# Nanobody mutations against Podospora NADH-ubiquinone oxidoreductase

Target, NADH-ubiquinone oxidoreductase from Podospora (possibly a single domain): MSGRYAFAKGLKEVRFLFCQTGEHSAATRSFLSRAYPIMKKNNPSTPIMLREAQGTLPKIYARYGLGQEKSQSLEGLSDKQIEDAVTQLVKNETS

Starting nanobody, numbered sequentially along the chain: DVQLQASGGGSVQAGGSLRLSCVASQNIDKFLFVGWYRQVPGSQRERVALIMHEQIRYAGSVEGRFTISRDNAKNSIYLQMNNLKPEDSAVYYCRAGSSSSYWGQGTQVTVSS

Predicted structure:
């Protein structure tokens, strides 16, 4: 577990968008409830922004150096599928 | 199945202070978010203050005047409201959750000029 959310060193910022009430965001909220403390503990200097708004569809953004940014919709994914998608985005800084 | 009980509302003159408390029936340290909302009749509830882990957000209209805090050992959420204005008059609701969320019963805050 301790190495599971070790972010790639080129990763500058992670942002999660989601709705505080919407069913479409329920799995994202569940994932963040359990995983955010681990991600922050393992990557204390990397900002992880939680951006909730009513009606916002769940999405993750990863910002890398030189203005590079990738995003992925989390809509329709289970908690486990969200974990896999997040892991891929935060651990892989190159194709 | 999580019950939230809000208290601490009341009447106060403009410029005054109130402290709202919200006690949960279960451990709140595992919730993604805890927060306070307010509502005037005829309007939707608006977010006043929110804690998600260590991140805190306030509505622009209360920033600098209100402070949200939590005490996980007491399963409690607080809202310190300073320099109150008549436009802060509303029913205040506490809220907590993760995949599911829960509302407290409201507590009335009335600020007279």
């Amino acid at each position: 577990m301790s190495g599971r959310y070790a972010f790639a060193k080129g990763l500058k910022e992670v942002r999660f968008l989601f709705c505080q009430t919407g069913e479409h965001s329920a799995a994202t909220r569940s994932f963040l409830s359990r995983a955010y403390p681990i991600m922050k503990k393992n990557n204390p200097s990397t900002p992880i922004m939680l951006r909730e708004a009513q009606g916002t569809l769940p999405k993750i953004y990863a910002r890398y150096g030189l203005g590079q940014e990738k995003s992925q919709s989390l809509e329709g994914l289970s908690d486990k599928q969200i974990e896999d998608a997040v892991t891929q985005l935060v651990k892989n800084e190159t194709s | 199945d999580v019950q939230l009980q809000a208290s601490g509302g009341g009447s106060v003159q403009a410029g005054g202070s109130l402290r709202l408390s919200c006690v949960a029936s279960q451990n709140i340290d595992k919730f993604l978010f805890v927060g306070w909302y307010r509502q005037v009749p005829g309007s939707q509830r608006e977010r006043v203050a929110l804690i998600m882990h260590e991140q805190i957000r306030y509505a622009g209209s209360v920033e600098g005047r209100f402070t949200i805090s939590r005490d996980n050992a007491k399963n409690s959420i607080y809202l310190q409201m300073n320099n109150l204005k008549p436009e802060d008059s509303a029913v205040y609701y506490c809220r907590a959750g993760s995949s599911s969320s829960y509302w407290g019963q409201g507590t009335q805050v009335t600020v007279s000029s």

All structures and binding outcomes here were computed rather than measured.

## Glu54 to Gln and Ser99 to His

With Glu54 to Gln and Ser99 to His, predicted binding deteriorated versus the parent, here the starting nanobody. Binder Glu54 in CDR2 had hydrogen-bonded to target Tyr36, while Ser99 in CDR3 had touched target Ala26 and made a backbone hydrogen bond to Arg29. The mutant could not be placed reliably, so its contacts were unknown, and it was dropped.

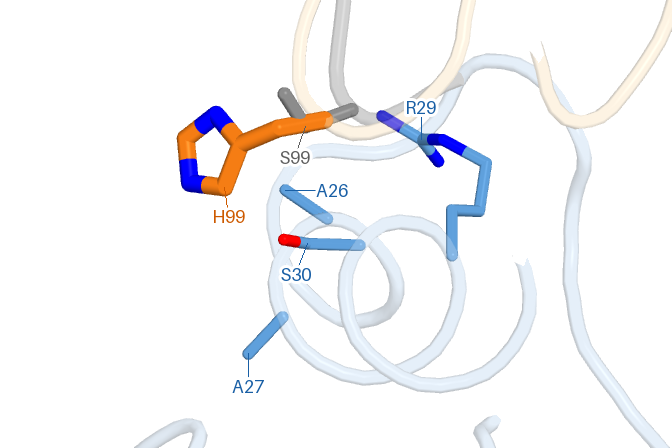
Ser99 to His near target Ala26, Arg29 and Ser30, with the old side chain gray, the new one orange and target residues blue. Throughout, dashed lines are the polar contacts of just the one model drawn; the text follows the consensus of the predictions, so the two can differ.

## Leu32 to Asn and Gln55 to Tyr

Leu32 to Asn with Gln55 to Tyr merited a look, because it greatly impaired predicted binding. Binder Leu32 in CDR1 had nestled among target Phe18, Arg29, Leu32 and Ser33. Binder Gln55 in CDR2 had hydrogen-bonded to target Tyr36 and the backbone of Ile48 and Leu50. No dependable pose emerged, but a polar amide plausibly suited the greasy patch poorly, and tyrosine probably could not reproduce glutamine's bonds.

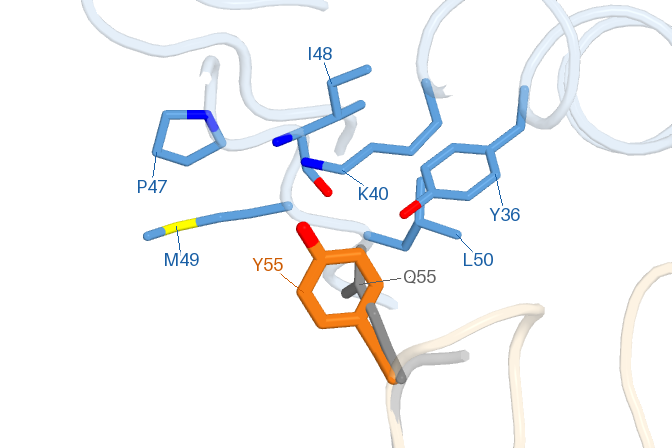
Gln55 to Tyr, laid onto the parent's pose, with target Tyr36, Ile48 and Leu50.

## Phe33 to Leu and Ser98 to Phe

Under Phe33 to Leu and Ser98 to Phe, interaction with the target was predicted to be disfavoured. Binder Phe33 had only grazed target Gln20 and Arg29, and binder Ser98 had made a backbone hydrogen bond to that arginine. The mutant's placement was uncertain, and the old contacts did not explain the loss.

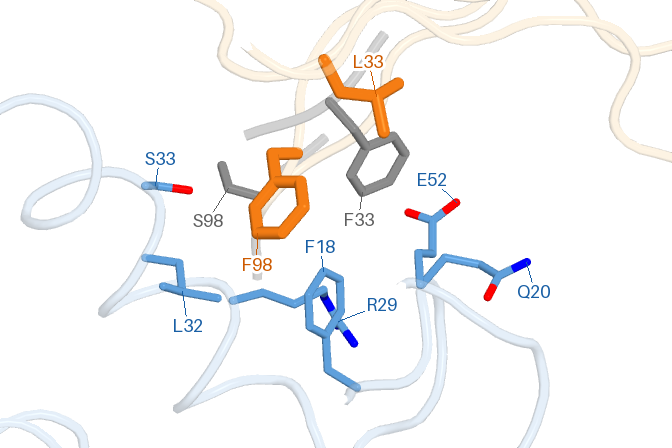
Phe33 to Leu and Ser98 to Phe with target Phe18, Gln20 and Arg29.

## Leu32 to Ile and His53 to Val

Computed binding placed Leu32 to Ile with His53 to Val far below the parent. Binder His53 had lain against Ser33, Tyr36 and Pro37 on the target's helical surface and hydrogen-bonded to the backbone of target Leu32. The new contacts were unresolved, though valine's side chain could not make that bond, and isoleucine's earlier branching may have fitted poorly.

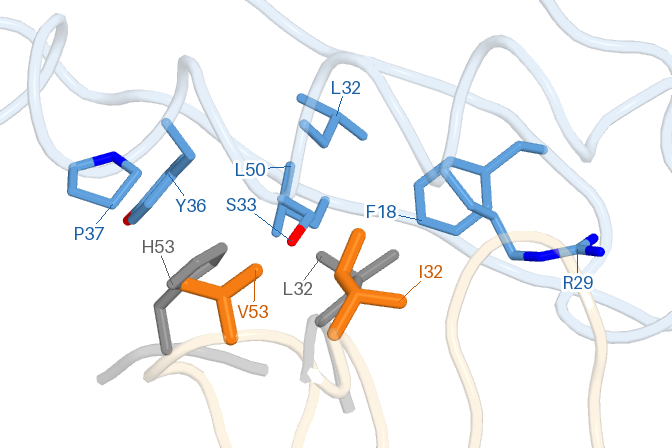
Leu32 to Ile and His53 to Val with target Phe18, Leu32 and Tyr36.

## Met52 to Arg and His53 to Tyr

Met52 to Arg and His53 to Tyr made the nanobody a far worse predicted binder. Binder Met52 had rested on the target's strand residues Phe18, Leu50 and Glu52. Two larger neighbouring side chains may have crowded CDR2, but without a trustworthy pose this remained a guess.

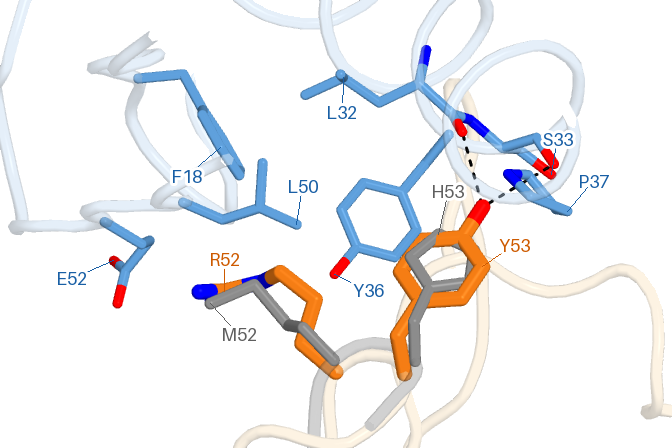
Met52 to Arg and His53 to Tyr with target Tyr36, Leu50 and Glu52.

## Leu32 to Pro and Glu54 to Pro

With Leu32 to Pro and Glu54 to Pro, modelled binding deteriorated sharply, and no clear complex emerged. Proline restricts the backbone and lacks an amide hydrogen, so both loops may have distorted. The side chains that had met target Phe18 and Tyr36 were also gone.

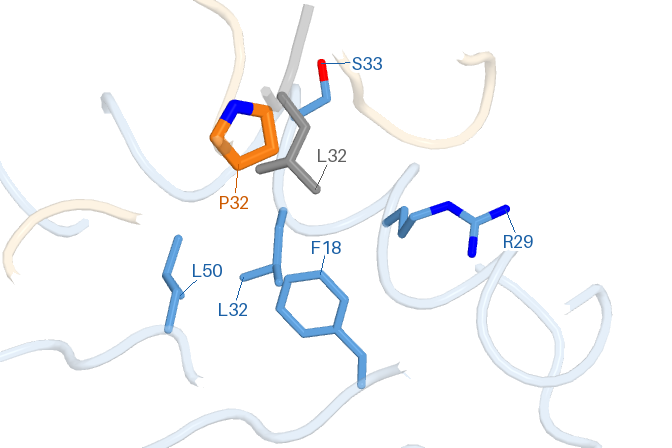
Leu32 to Pro with target Phe18, Arg29, Leu32 and Ser33.

## Ser98 to Arg and Ser99 to Gly

Ser98 to Arg with Ser99 to Gly was of interest because it impaired predicted binding. Both binder serines had made backbone hydrogen bonds to target Arg29. The mutant's pose was unsettled, but repulsion between arginines or a loop loosened by glycine could have contributed. The starting nanobody remained the parent.

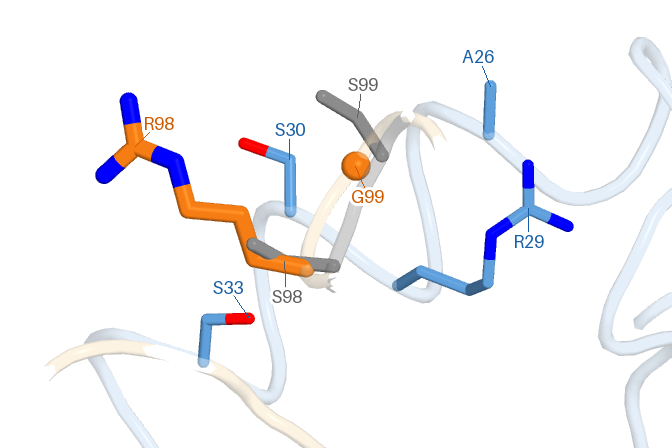
Ser98 to Arg and Ser99 to Gly with target Ala26, Arg29 and Ser30.

## Leu32 to Phe and Glu54 to Asp

Under Leu32 to Phe and Glu54 to Asp, predicted interaction was strongly favoured, and this mutant became the parent. Binder Phe32 kept leucine's contacts with target Leu32 and Ser33, and exchanged target Phe18 and Arg29 for Tyr36, Pro37 and Leu50. Binder Asp54 held target Tyr36 as glutamate had.

Elsewhere, binder Arg95 gained a hydrogen bond to the backbone of target Gln20, while binder Lys30 and His53 lost hydrogen bonds and Arg57 lost its salt bridge to target Glu52. The larger ring plausibly filled the hydrophobic patch better, although the mutations were not separated here.

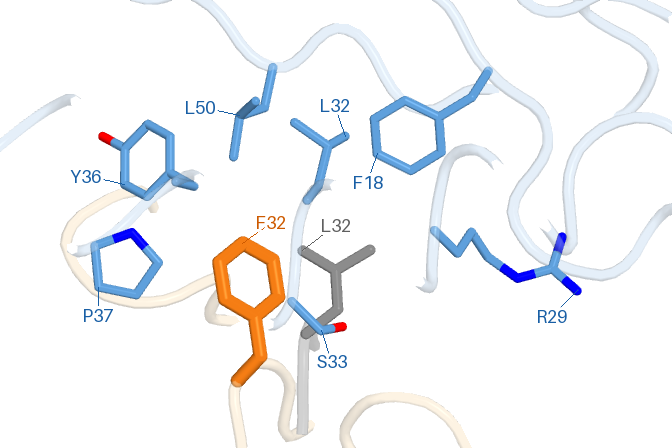
Leu32 to Phe with target Leu32, Tyr36, Pro37 and Leu50.

## His53 to Leu and Arg57 to Trp

Prediction put His53 to Leu with Arg57 to Trp far below the new parent. Binder His53 had leaned on target Tyr36 and Pro37, and binder Arg57 had hydrogen-bonded to the backbone of target Glu52, despite sitting near target Arg51. The mutant had no reliable placement. Another steep loss involving His53 suggested, without proving, that its small polar ring mattered.

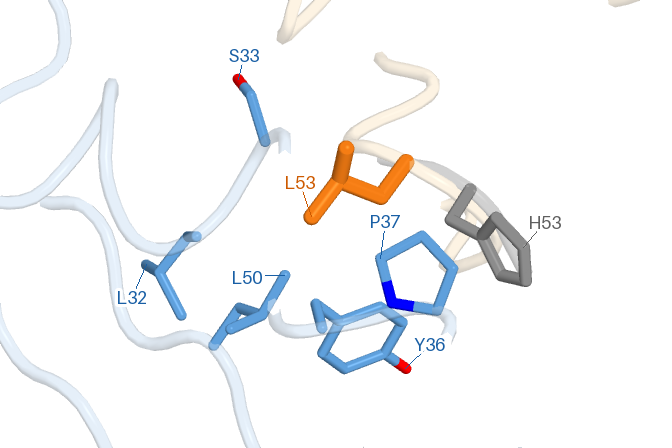
His53 to Leu with target Ser33, Tyr36 and Pro37.

## Phe31 to Leu and Phe32 to Leu

Phe31 to Leu and Phe32 to Leu made the nanobody bind worse in the prediction. Binder position 31 went from no lasting contact to brushing target Ser33. Binder Leu32 resumed its original contacts, giving up target Tyr36, Pro37 and Leu50. The hydrogen bonds from binder Lys30 and His53 returned, and that from Arg95 vanished. Since Asp54 remained, this pointed to the value of Phe32, though Leu31 may have contributed to the loss.

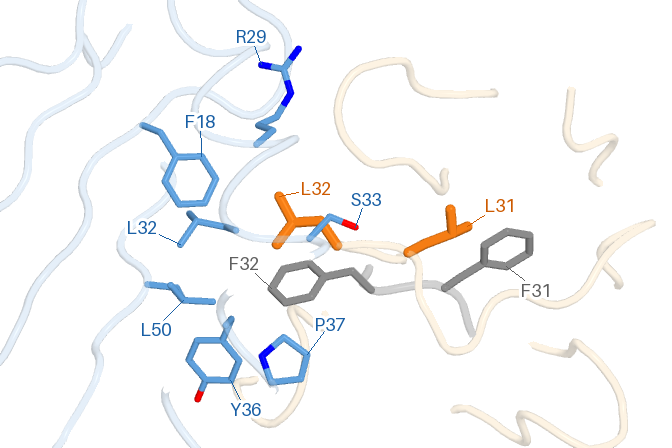
Phe31 to Leu and Phe32 to Leu with target Phe18, Ser33 and Tyr36.

## Arg57 to Asp and Ser99 to His

With Arg57 to Asp and Ser99 to His, predicted binding held roughly steady, and the parent was kept. Binder Asp57 made no persistent contact, so losing the bond to target Glu52 may have been offset by relief from repulsion with target Arg51. Binder His99 kept serine's contact with target Ser30 and added Ala26.

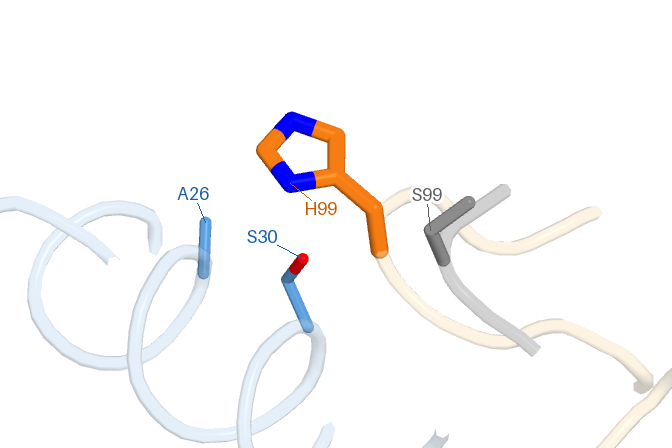
Ser99 to His with target Ala26 and Ser30.

## Asp29 to Glu and Arg95 to Phe

Asp29 to Glu with Arg95 to Phe merited a look, because it improved predicted binding, and both were carried forward. Binder position 29 had no steady contact before or after. In CDR3, Phe95 lay against target Gln20, giving up arginine's hydrogen bond but removing a positive charge near target Arg29. That relief seemed the likelier explanation, though binder Gln44 also gained a hydrogen bond to target Gln54.

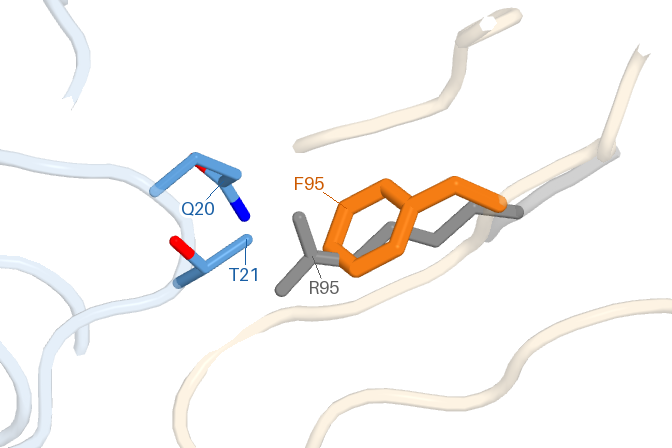
Arg95 to Phe with target Gln20 and Thr21.

## Phe32 to Tyr and Ser101 to Glu

Under Phe32 to Tyr and Ser101 to Glu, modelled interaction was heavily disfavoured. Of phenylalanine's contacts, binder Tyr32 retained only target Ser33, perhaps because its hydroxyl was costly to bury. Binder position 101, previously skimming target Gln20, formed a salt bridge with target Arg29, while binder Phe33 lost contact with that arginine. Neither the bridge nor added packing by binder Leu50 and Met52 compensated.

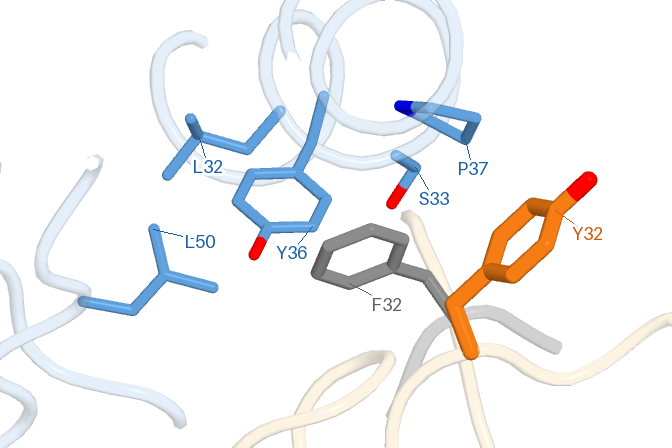
Phe32 to Tyr with target Leu32, Ser33, Tyr36 and Leu50.

## Asp54 to His and Phe95 to Tyr

Computed binding placed Asp54 to His with Phe95 to Tyr below the parent. Binder Tyr95 stayed against target Gln20 and added a hydrogen bond to it. However, binder His54 lost aspartate's hold on target Tyr36, and binder Gln44 released target Gln54. Those losses probably outweighed the new bond.

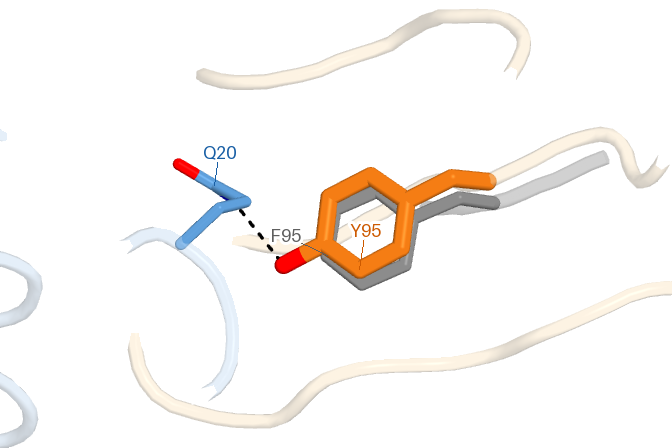
Phe95 to Tyr with target Gln20.

## Phe33 to Leu and Met52 to Lys

Phe33 to Leu and Met52 to Lys made the nanobody a better predicted binder, and this mutant became the parent. Binder Lys52 kept methionine's contact with target Leu50, hydrogen-bonded to its backbone and formed a salt bridge with target Glu52. A slim chain with a charged tip seemed well matched to that strand.

Binder Leu33 retained target Phe18 and Gln20 but left Arg29. Binder Phe32 shifted from target Tyr36, Pro37 and Leu50 to Phe18 and Arg29, and binder Tyr37 gained a hydrogen bond to target Gln20. Neither mutation could be credited alone.

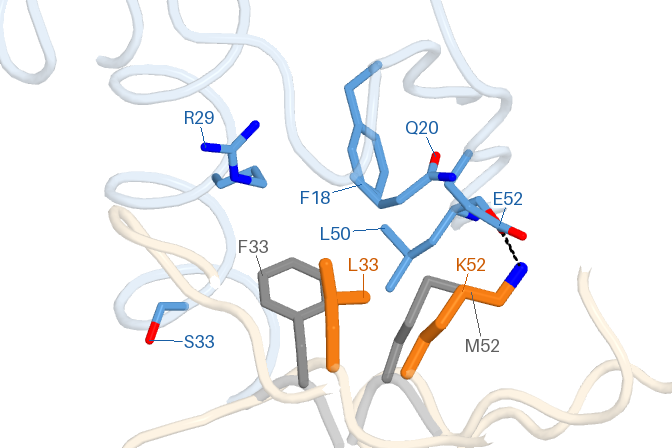
Phe33 to Leu and Met52 to Lys with target Phe18, Gln20, Leu50 and Glu52.

## Leu50 to Arg and Asp54 to Arg

With Leu50 to Arg and Asp54 to Arg, predicted binding deteriorated severely versus the parent. The binder's framework Leu50 had rested against target Glu52, and its Asp54 had bonded to target Tyr36. The new contacts could not be established, but the arginines may have crowded positive charge around binder Lys52.

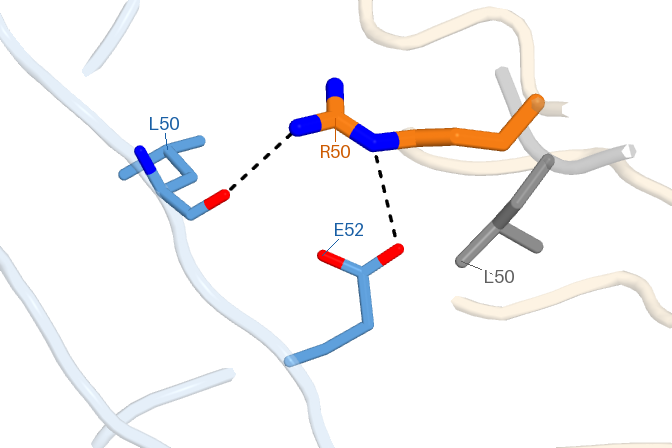
Binder Leu50 to Arg with target Leu50 and Glu52.

## Phe32 to Gln and Gln55 to Val

Phe32 to Gln with Gln55 to Val was of interest because it greatly impaired predicted binding. No convincing pose was found. Glutamine probably replaced the ring poorly against target Phe18 and Leu32, and valine's side chain could not hydrogen-bond to target Tyr36 or Ile48. The parent was retained.

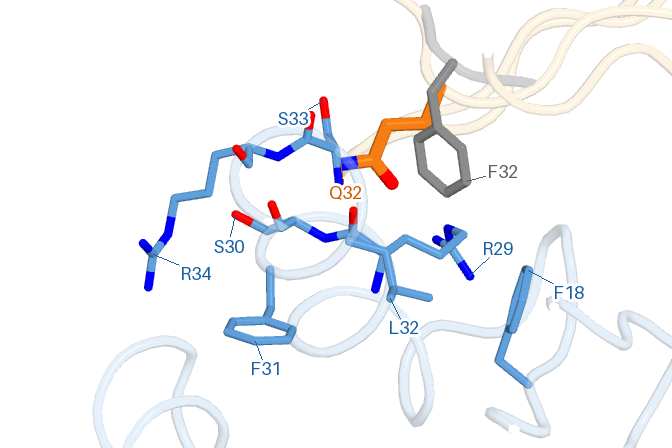
Phe32 to Gln, laid onto the parent's pose, with target Phe18, Arg29, Leu32 and Ser33.

## The final design and the target's preferences

The best design carried Asp29 to Glu, Leu32 to Phe, Phe33 to Leu, Met52 to Lys, Glu54 to Asp and Arg95 to Phe. Its predicted binding was far better than the starting nanobody's, and its interface was modelled with confidence.

Final sequence: DVQLQASGGGSVQAGGSLRLSCVASQNIEKFFLVGWYRQVPGSQRERVALIKHDQIRYAGSVEGRFTISRDNAKNSIYLQMNNLKPEDSAVYYCFAGSSSSYWGQGTQVTVSS

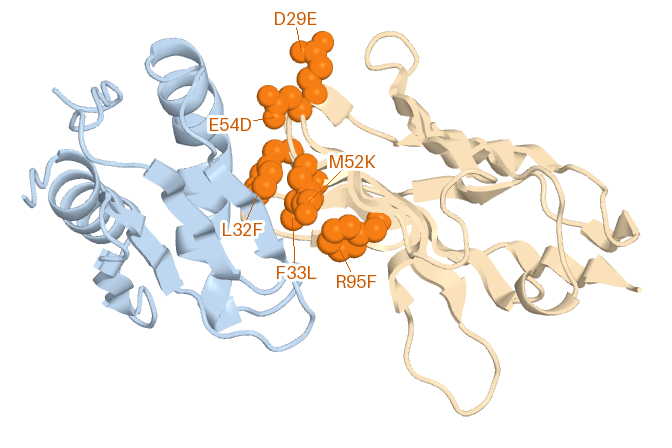
The final complex, with the target pale blue, the binder pale orange and side chains that differ from the start as orange spheres.

The predictions favoured a nonpolar aromatic ring at binder position 32, against target Phe18 and the helix around Leu32, with binder Leu33 alongside. In CDR2 they favoured Lys52 facing target Glu52, which also paired with binder Arg47 and Arg57. They favoured keeping His53 against target Tyr36 and Pro37, and hydrogen-bonding side chains, Asp54 and Gln55, around that tyrosine. In CDR3 they favoured uncharged Phe95 against target Gln20 and Thr21, while Ser98 and Ser99 kept backbone bonds to target Arg29.

Because mutations came in pairs, these preferences remained inferences. The predictions argued against polar residues or proline at binder position 32, replacing His53 or Gln55, losing the acid at 54, arginine at 50 and bulky residues at 98. Extra polar bonds did not rescue predicted binding in mutants that lost the contacts at 32 or 54.